# Fitting an antibody to a charged, uneven surface

How does an antibody grip a surface where charged side chains, small greasy patches and exposed backbone sit side by side? Covering a polar group strips away its water, so a binder has to offer something in return while also matching the local shape. That is the problem posed by this target, a helix-turn-helix domain-containing protein from Pseudomonadota. Nothing here is measured in a lab: every structure and every outcome comes from computation.

Target sequence: MSMELMVKAMKTKVGNPLRKLVLIKLADNANDMGECWPSYQHIADQCEIGRSTVKVHIRELEKSGLLRREFRRKGELNQSNVFHLALEGGAAPALGGGAADTP

Starting antibody Fv: VH: EVKLQESGPGLVAPSQSLSITCTVSGFSLDDYYVNWVRQPPGKGLEWLGMIAQAGNIFYNSALKSRLSISKDNSKSQVFLKMNSLQTDDTARYYCARAELTDSRYGMDYWGQGTSVTVSS VL: DIELTQSPASLAVSLGQRATISCRASKSLKWVTKNYLFWYQQKPGQPPKLLIYLASKRESGVPDRFWGSGSGTDFTLNIHPVEEEDAATYYCQHDLFFRVTFGAGTKLEIK

Predicted complex (target, then binder):
């Protein structure tokens, strides 16, 4: 649990309330290195949304550069994602030129 | 066919601003990151920053105060602006795409680069 | 910041022999199961060309005489057999956690 990462997640512009909730939940689970490995079902249960909805928002967070993920096999049937949060980049500067492309 | 092409001013006076446009074709800026990289004459590669598919921007920390990256997906263009140029900013400036989905990284396509000389 | 140190700065290799280029990172580039290290070839007057991604995987269209190895902090690019068209400068690069750094480069010349 990292209170600093949760504060950073709350301040991060994401453009979707449910996607921000997922980001904050990942920050809640993260260690001081910004790494966490909750299952998609655990995230879904805690955010009170469907598992498929979690998958979509995780994908969009990845495409936003706010996290990196790697799938790992643990044992014969155990499978999990490891997430690394990239909240040190902060919000994009307001000097975005001609168009804002934030989702 | 994937293509990136940089367009810039060529010659810039010291203390002025640089603006370079990267025009892309054969792929969508909704699907790929774009990086800016420069190379001074006879020297190595220096990363300047990148803009993610969803518009988040990351900068080289040493240059962040002088850099601005943006894009216009509808025009298939990515923009680099650098302020307060000095002679040691003379370099060839490249844009390069990267795919970051499925943990597959790397700049697989590059433009030819545009030469920028900072001189009185 | 993670620094990349390439060695040697230059080398000359006879046709048909092996060239070995080293890249050492100041911190491990391995995260979970993958090594976030990349190799590029740059010929004079051309942009860099991606050869190897994730330390050991060849990009499409790259001949199998190029291969990467290593893990953690120590990585190598091998070229065997060396051909005339391989005369170029080779760069390693990492992008761990949205920070990008290039090595200083290694110039390969054909004797």
């Amino acid at each position: 649990m990292s209170m600093e990462l949760m504060v950073k997640a709350m301040k991060t512009k994401v453009g979707n309330p449910l996607r921000k909730l997922v980001l904050i939940k990942l920050a809640d689970n993260a260690n001081d290195m910004g790494e966490c490995w909750p299952s998609y079902q655990h995230i879904a249960d805690q955010c009170e949304i469907g598992r498929s909805t979690v998958k979509v928002h995780i994908r969009e967070l990845e495409k936003s550069g706010l996290l990196r993920r790697e799938f790992r096999r643990k044992g014969e049937l155990n499978q999990s994602n490891v997430f690394h949060l990239a909240l040190e980049g902060g919000a994009a500067p307001a000097l975005g030129g001609g168009a804002a492309d934030t989702p | 066919e994937v293509k990136l092409q940089e367009s810039g001013p060529g010659l810039v006076a010291p203390s002025q601003s640089l603006s370079i446009t990267c025009t892309v074709s054969g792929f969508s800026l909704d699907d790929y990151y774009v990086n800016w990289v420069r190379q001074p004459p006879g020297k190595g590669l220096e990363w300047l920053g990148m803009i993610a598919q969803a518009g988040n921007i990351f900068y080289n920390s040493a240059l962040k105060s002088r850099l601005s990256i943006s894009k216009d997906n509808s025009k298939s263009q990515v923009f680099l602006k650098m302020n307060s140029l000095q002679t040691d900013d003379t370099a060839r400036y490249y844009c390069a795409r990267a795919e970051l989905t499925d943990s597959r990284y790397g700049m697989d396509y590059w433009g030819q680069g545009t030469s920028v000389t900072v001189s009185s | 910041d993670i620094e990349l140190t390439q060695s040697p700065a230059s080398l000359a290799v006879s046709l048909g022999q092996r060239a070995t280029i080293s890249c050492r990172a100041s911190k491990s580039l391995k995260w979970v199961t993958k090594n976030y290290l990349f190799w590029y070839q740059q010929k004079p007057g051309q942009p860099p060309k991606l050869l190897i991604y994730l330390a050991s995987k060849r990009e499409s269209g790259v001949p199998d005489r190029f291969w990467g190895s290593g893990s953690g902090t120590d990585f190598t690019l091998n070229i065997h057999p060396v051909e005339e068209e391989d005369a170029a400068t080779y760069y390693c690069q990492h992008d761990l956690f949205f920070r990008v750094t290039f090595g200083a480069g290694t110039k390969l010349e054909i004797k």

Numbering runs sequentially along each chain. Antibody residues are marked heavy or light, and all others belong to the target. At the start, the heavy chain sits near the end of a target helix, around Ser64 and Gly65, while the light chain covers the strands bearing Arg68, Glu70 and His84. Each variant is made from the current lead and compared with it.

## 1. What happens with glycine at heavy 58 and isoleucine at light 32?

Heavy Phe58→Gly/light Val32→Ile is disfavored by the calculation. In the starting design, heavy Phe58 in CDR-H2 only grazes Gly65, while light Val32 in CDR-L1 fits against Glu70, Arg72 and Val82. One change removes a ring and the other adds bulk at an occupied spot. The variant cannot be placed reliably, so either could be responsible.

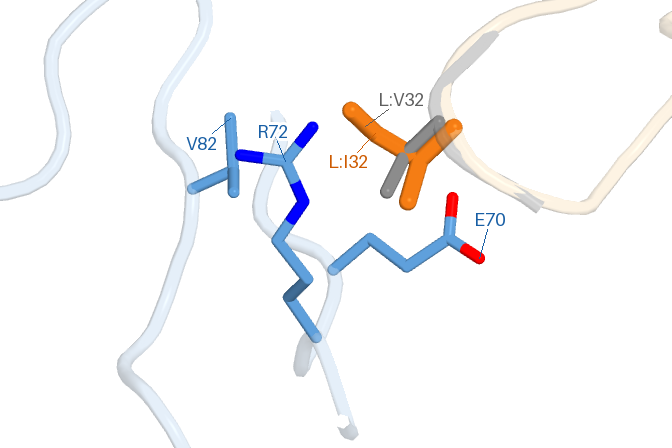
Light Val32→Ile beside target Glu70, Arg72 and Val82, with the old side chain gray, the new one orange and target residues blue. The close-ups each come from a single predicted structure, whose polar contacts are dashed; some don't hold up in repeat predictions, and the text doesn't count them.

## 2. How does asparagine compare with tryptophan at light 31?

With light Trp31→Asn, computed binding goes down sharply. This CDR-L1 tryptophan hydrogen-bonds to Glu35 and lies across Arg68, Arg69, Glu70, Val82, Phe83 and His84. Asparagine can also donate a hydrogen bond, but it has no broad, flat face. Losing that coverage probably explains why no dependable binding arrangement emerges.

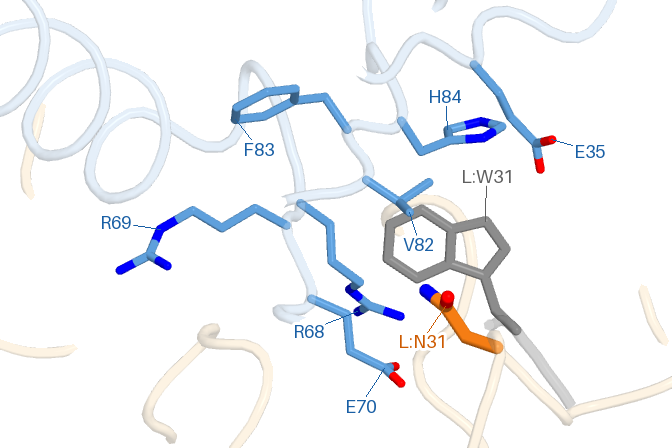
Light Trp31→Asn, laid onto the earlier pose, with target Glu35, Arg68 to Glu70 and Val82 to His84.

## 3. What do histidine at heavy 33 and phenylalanine at light 96 do?

Heavy Tyr33→His/light Leu96→Phe is predicted to be harmless, though no real gain. The tyrosine in CDR-H1 hydrogen-bonds to the backbone of Gly65, whereas histidine finds no lasting partner as the pose shifts. Light 96, in CDR-L3, just brushes Arg68 with either side chain. The lost hydrogen bond may be worth little, and the lead is unchanged.

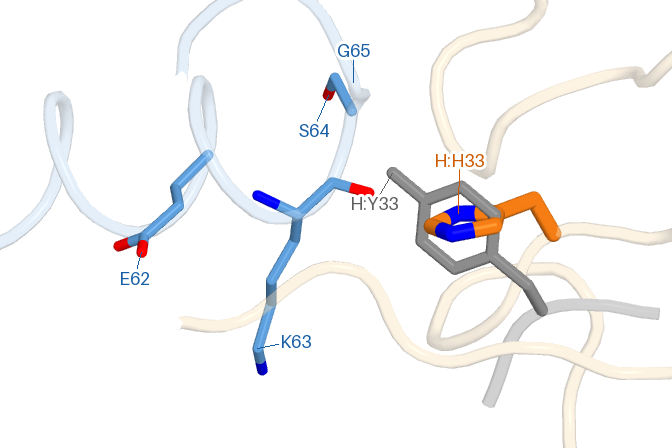
Heavy Tyr33→His near target Glu62, Lys63, Ser64 and Gly65.

## 4. What does an amide do at heavy 52?

Heavy Ala52→Asn leaves computed binding about where it was. Alanine in CDR-H2 skims Lys63, Ser64 and Gly65, while asparagine reaches the Ser64 backbone with a hydrogen bond. The pose shifts, bringing heavy Asn56 against Leu66, heavy Phe58 against Glu88 and light Phe97 against Met33. These additions bring no net benefit, perhaps because burying an amide has its own cost, and the change is not kept.

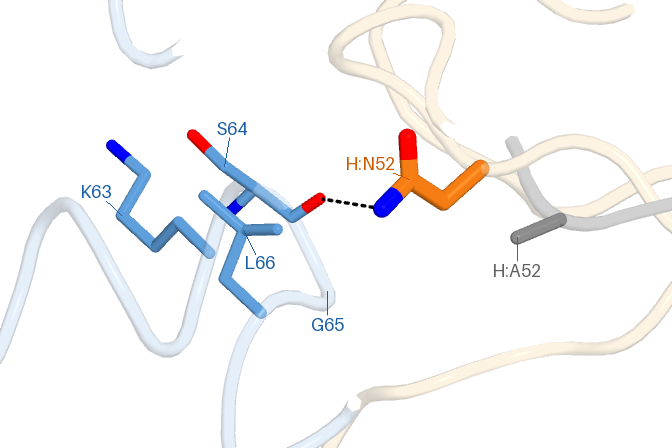
Heavy Ala52→Asn with target Lys63, Ser64, Gly65 and Leu66.

## 5. How does leucine fare at heavy 33?

Heavy Tyr33→Leu is predicted to improve binding, and it becomes the current lead. Leucine gives up the hydrogen bond to Gly65 and makes no consistent target contact. The antibody resettles, with heavy Asn56 meeting Leu66 and heavy Phe58 meeting Leu87 and Glu88, while light Asp95 loses its backbone hydrogen bond to Arg68.

The gain may come from this reseating. Since the histidine variant also shifts without improving, though, the contacts are only a partial explanation.

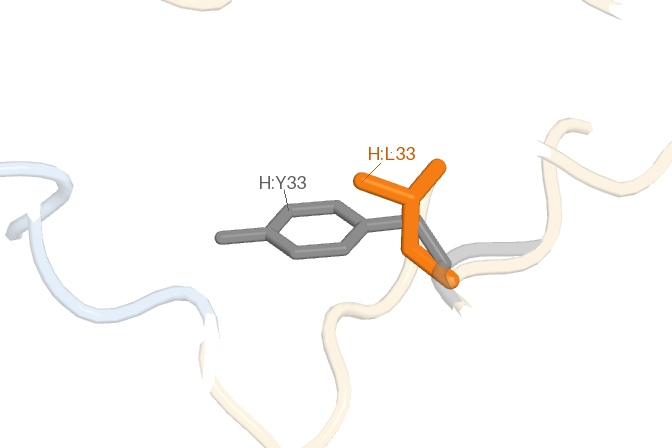
Heavy Tyr33→Leu, with the old binder laid onto the new pose and no target residue close enough to draw.

## 6. What about lysine at light 31?

Light Trp31→Lys is strongly disfavored by the calculation. In principle, lysine could pair with Glu35, tryptophan's hydrogen-bond partner. But a thin, flexible chain cannot cover Val82, Phe83 and His84 as a ring does, and it would bring positive charge near Arg68. The complex becomes too uncertain to read, and the missing ring is again the likely cause.

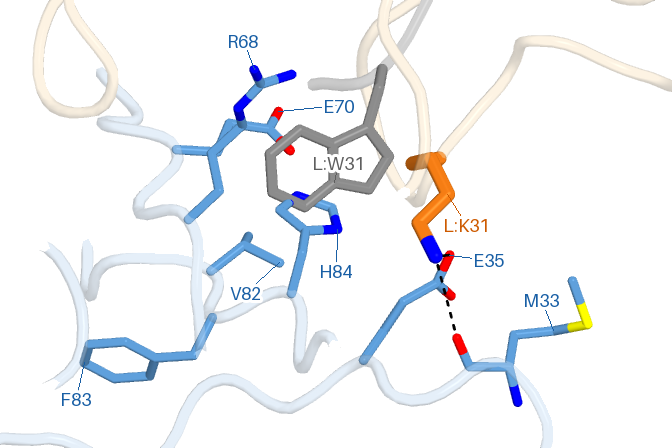
Light Trp31→Lys with target Met33, Glu35, Arg68, Glu70 and Val82 to His84.

## 7. How do two conservative changes near Arg68 play out?

Computed binding goes down with heavy Tyr105→Phe/light Asp95→Glu. Locally, little looks amiss: phenylalanine in CDR-H3 rests on Arg68, which tyrosine only grazed, and glutamate in CDR-L3 keeps the salt bridge to that arginine. However, the pose shifts. Light Phe98 leaves Arg68 and Leu85, and heavy Lys64 loses a salt bridge to Glu88. Those losses may outweigh the local fit, though neither change can be singled out.

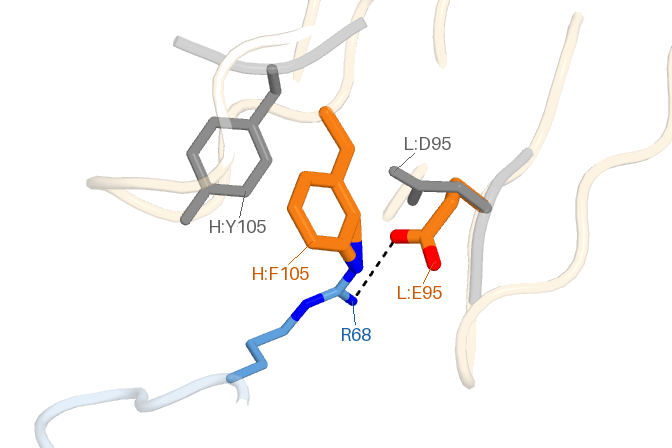
Heavy Tyr105→Phe/light Asp95→Glu around target Arg68.

## 8. What if one ring gains a hydroxyl and another loses one?

Heavy Phe58→Tyr/light Tyr36→Phe is predicted to impair binding severely. In the lead, heavy Phe58 lies against Ala86, Leu87 and Glu88, while light Tyr36 in CDR-L1 leans on Arg68 and hydrogen-bonds to Glu70. Phenylalanine cannot make that bond, and the new hydroxyl at heavy 58 may fit poorly. With no trustworthy pose for the variant, both explanations remain open.

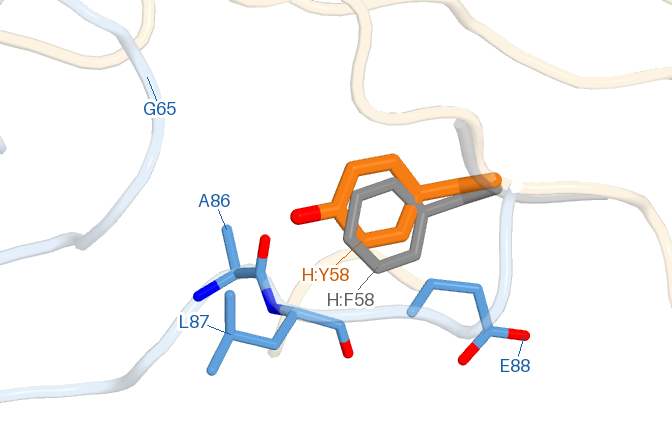
Heavy Phe58→Tyr, laid onto the earlier pose, with target Gly65, Ala86, Leu87 and Glu88.

## 9. What follows from phenylalanine at heavy 105 and leucine at light 98?

The calculation disfavors heavy Tyr105→Phe/light Phe98→Leu. In CDR-L3, light Phe98 spans Arg68, His84, Leu85 and Ala86, whereas leucine keeps only Ala86 and picks up Gly65. Heavy 105 loses its faint touch on Arg68. As the pose shifts, CDR-H2 gains some packing around Lys63 to Gly65 but loses hydrogen bonds to the Lys63 and Ser64 backbone.

The smaller side chain at light 98 is a plausible cause. Still, heavy Tyr105→Phe now appears in two disfavored variants and may contribute.

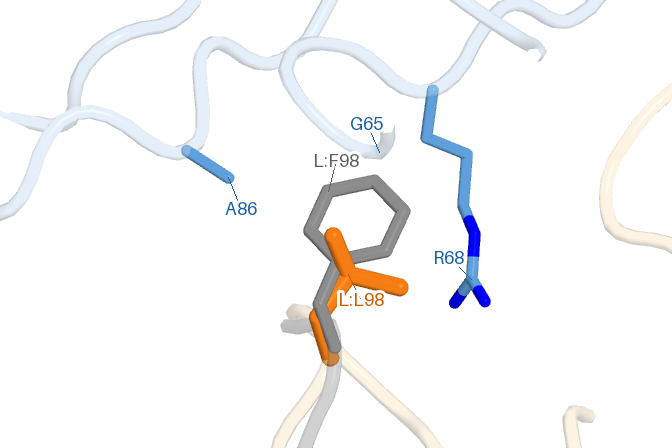
Light Phe98→Leu with target Gly65, Arg68 and Ala86, the old binder laid onto the new pose.

## 10. What does proline do at light 97?

Light Phe97→Pro is predicted to be helpful and is carried forward. Phenylalanine sits against Met33 and His84, while proline only brushes His84. Elsewhere, heavy Ala52 settles onto Gly65. Direct contacts hardly account for the gain. Proline restricts the backbone, so it may hold CDR-L3 in a shape that suits the target.

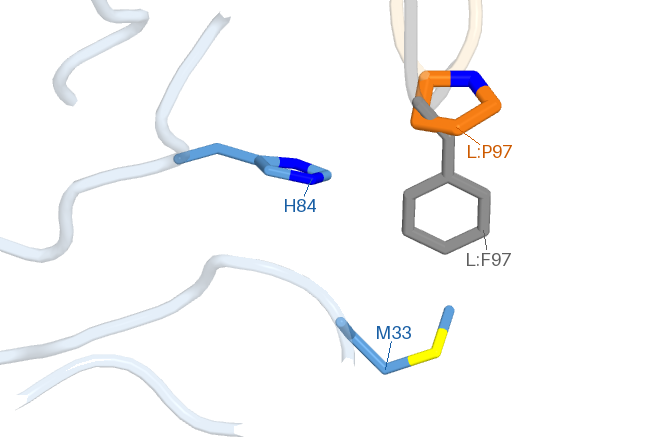
Light Phe97→Pro beside target Met33 and His84.

## 11. How do asparagine at heavy 52 and tryptophan at heavy 58 behave together?

Computed binding goes up with heavy Ala52→Asn/Phe58→Trp, and both changes join the lead. Asparagine trades alanine's contact with Gly65 for packing and a hydrogen bond at the Ser64 backbone. The larger ring at heavy 58 moves from Ala86 and Glu88 to Gly65, Leu66 and Gly89, where the glycines let a flat side chain approach closely.

In the shifted pose, heavy Leu33 reaches Ser64. Heavy Ala54 leaves Ser64 and Leu66 for Lys13, whose backbone also hydrogen-bonds to heavy Asn56. Asparagine alone was neutral in an earlier lead, so the gain could reflect the tryptophan, the pairing or the new background.

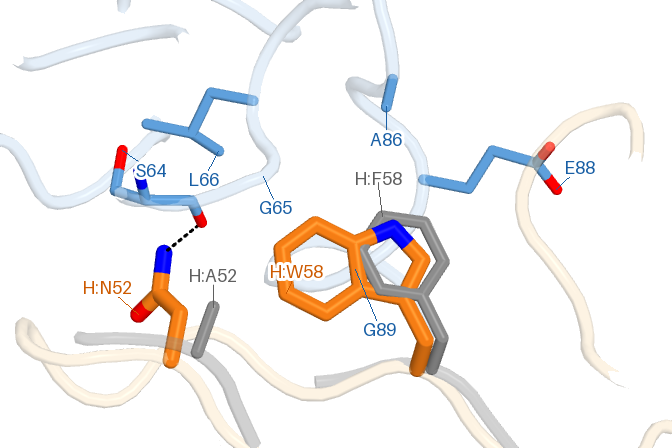
Heavy Ala52→Asn/Phe58→Trp with target Ser64 to Leu66, Ala86, Glu88 and Gly89, the old binder laid onto the new pose.

## 12. What do glutamine at heavy 57 and glutamate at light 31 bring?

Heavy Ile57→Gln/light Trp31→Glu is predicted to be very harmful. Glutamate forms a salt bridge with Arg68 and a hydrogen bond to His84, but tryptophan's contacts with Glu35, Arg69, Glu70, Val82 and Phe83 disappear. Glu70 also loses a hydrogen bond to light Thr33 while gaining one to the light Val32 backbone. In CDR-H2, heavy 57 goes from skimming Glu88 to Gly90 to touching Ala99.

Glutamine may share the blame, but the result matches the other replacements at light 31. Even a well-paired charge seems a poor substitute for the ring.

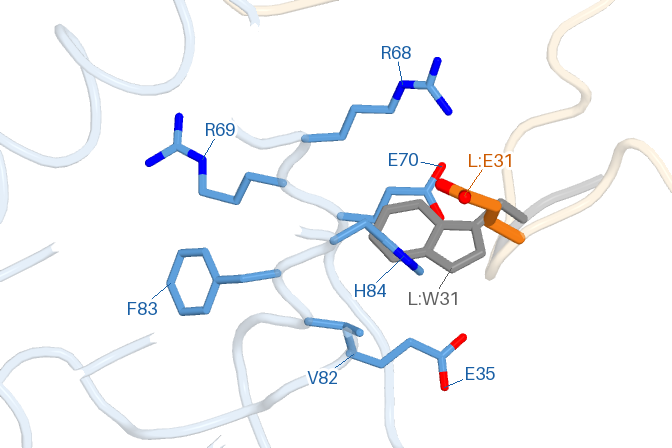
Light Trp31→Glu with target Glu35, Arg68 to Glu70 and Val82 to His84.

## 13. Does the side chain at light 96 matter?

Light Leu96→Gly is predicted to impair binding. Both residues make only marginal contact with Arg68, but the neighbors suffer: light Pro97 loses a backbone hydrogen bond to Arg68, and light Phe98 comes away from Arg68 and His84. Glycine probably loosens CDR-L3. That fits the earlier tolerance of phenylalanine here, which restrains the backbone much as leucine does.

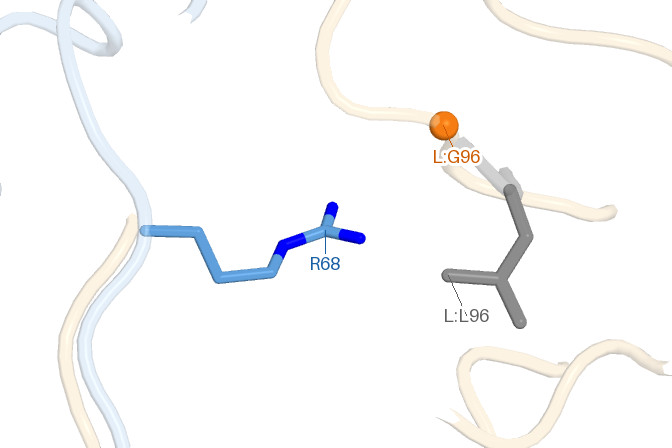
Light Leu96→Gly near target Arg68.

## 14. What comes of asparagine at heavy 54 and isoleucine at heavy 100?

Heavy Ala54→Asn/Leu100→Ile is favored by the calculation and becomes the current lead. Asparagine keeps alanine's contact with Lys13 and extends to Val14. In CDR-H3, leucine only grazes Glu62, Lys63 and Gly65, while isoleucine sits firmly against Glu62 and Lys63, whose carbon stems can accept a nonpolar neighbor. Either closer fit could supply the gain.

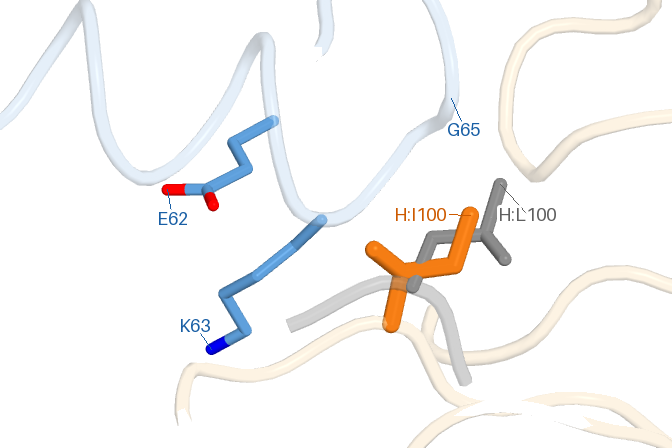
Heavy Leu100→Ile with target Glu62, Lys63 and Gly65.

## 15. How does CDR-H3 respond to valine and lysine?

With heavy Ile100→Val/Tyr105→Lys, computed binding goes down steeply. The shorter valine holds Lys63 but loses Glu62, and lysine gives up tyrosine's slight contact with Glu62 without finding another partner. Light Leu96 gains contact with Arg68, but heavy Gln53 loses its hydrogen bond to the Lys63 backbone. Heavy Arg104 also ends up close to Arg68, so repulsion between like charges may be part of the cost.

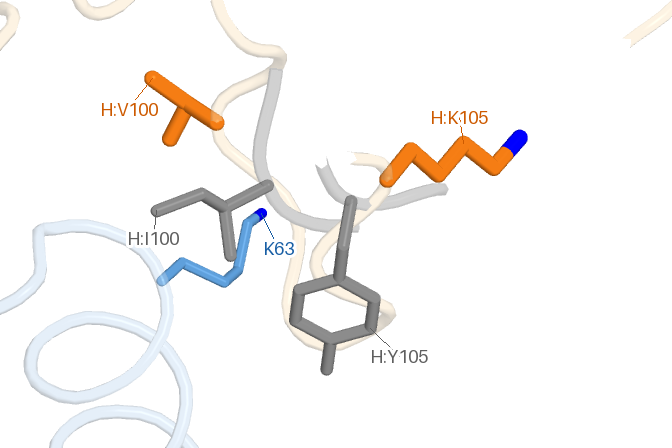
Heavy Ile100→Val/Tyr105→Lys with target Lys63, the old binder laid onto the new pose.

## 16. What does a positive charge do at heavy 101?

Heavy Thr101→Lys makes no real difference to computed binding and is not kept. Neither residue has a persistent target contact, so this CDR-H3 position can probably leave its charge in water.

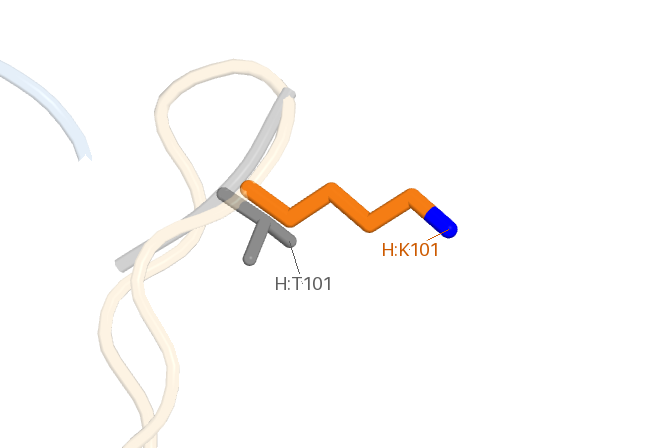
Heavy Thr101→Lys, with no target residue close enough to draw.

## 17. What does added bulk do at heavy 106?

The calculation is indifferent to heavy Gly106→Leu, and the lead stays as it is. Neither glycine nor leucine engages the target from this part of CDR-H3. The loop appears to have room for the side chain, but nothing for it to grip.

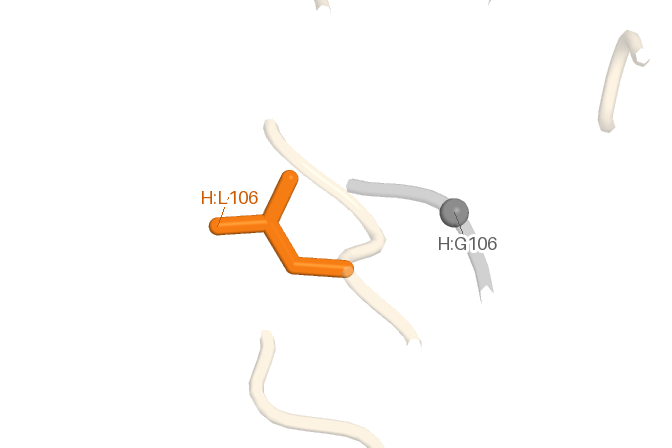
Heavy Gly106→Leu, with no target residue near enough to show.

## 18. How do threonine at heavy 57 and valine at heavy 100 compare with isoleucines?

Heavy Ile57→Thr/Ile100→Val is predicted to be harmless but no improvement, so it is not adopted. Heavy Ile57 makes a backbone-to-backbone hydrogen bond with Gly90 and rests on Ala92, while threonine only brushes Gly90. Valine again keeps Lys63 and loses Glu62. These contacts seem expendable, which points to heavy Tyr105→Lys as the likelier source of the steep drop in variant 15.

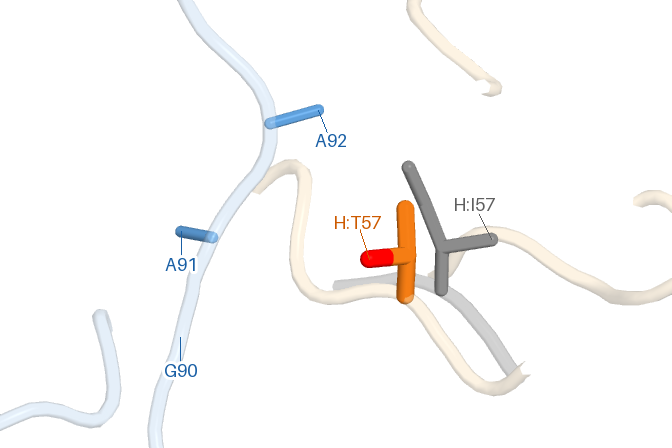
Heavy Ile57→Thr beside target Gly90, Ala91 and Ala92.

## What this target wants

The best design overall is variant 14, which carries heavy Tyr33→Leu/Ala52→Asn/Ala54→Asn/Phe58→Trp/Leu100→Ile and light Phe97→Pro. Its predicted binding is far better than that of the start, and its interface is modelled with confidence.

Final sequence: VH: EVKLQESGPGLVAPSQSLSITCTVSGFSLDDYLVNWVRQPPGKGLEWLGMINQNGNIWYNSALKSRLSISKDNSKSQVFLKMNSLQTDDTARYYCARAEITDSRYGMDYWGQGTSVTVSS VL: DIELTQSPASLAVSLGQRATISCRASKSLKWVTKNYLFWYQQKPGQPPKLLIYLASKRESGVPDRFWGSGSGTDFTLNIHPVEEEDAATYYCQHDLPFRVTFGAGTKLEIK

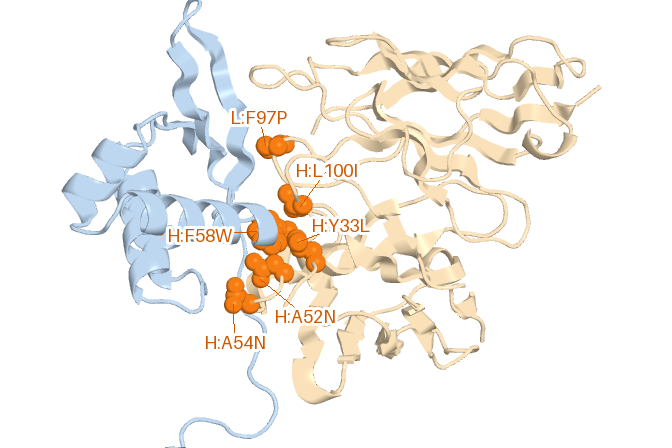
The whole final complex, with the target pale blue, the binder pale orange and side chains that differ from the start as orange spheres.

Above all, the predictions favor tryptophan at light 31, covering the target's strands and hydrogen-bonding to Glu35. Around it, light Thr33, Lys34 and Tyr36 offer hydrogen bonds to Glu70, and light Asp95 pairs with Arg68. In CDR-L3, they favor a restrained backbone, with a substantial side chain at light 96, proline at 97 and probably an aromatic ring at 98. Salt bridges from light Arg99 to Glu88 and heavy Asp102 to Arg69 are also modelled, though never tested directly.

On the heavy chain, the favored combination has leucine at 33, tryptophan at 58 over Gly65 and Leu66, and a branched nonpolar residue at 100 against Lys63. Neutral amides at heavy 52, 53 and 56 bond to exposed target backbone, and another at 54 lies against Lys13 and Val14. Heavy 101 and 106 appear tolerant.

The predictions argue against small or charged replacements for light Trp31 and against glycine at light 96. Less certainly, they also warn against removing the hydroxyl of light Tyr36 or replacing heavy Tyr105, especially with lysine.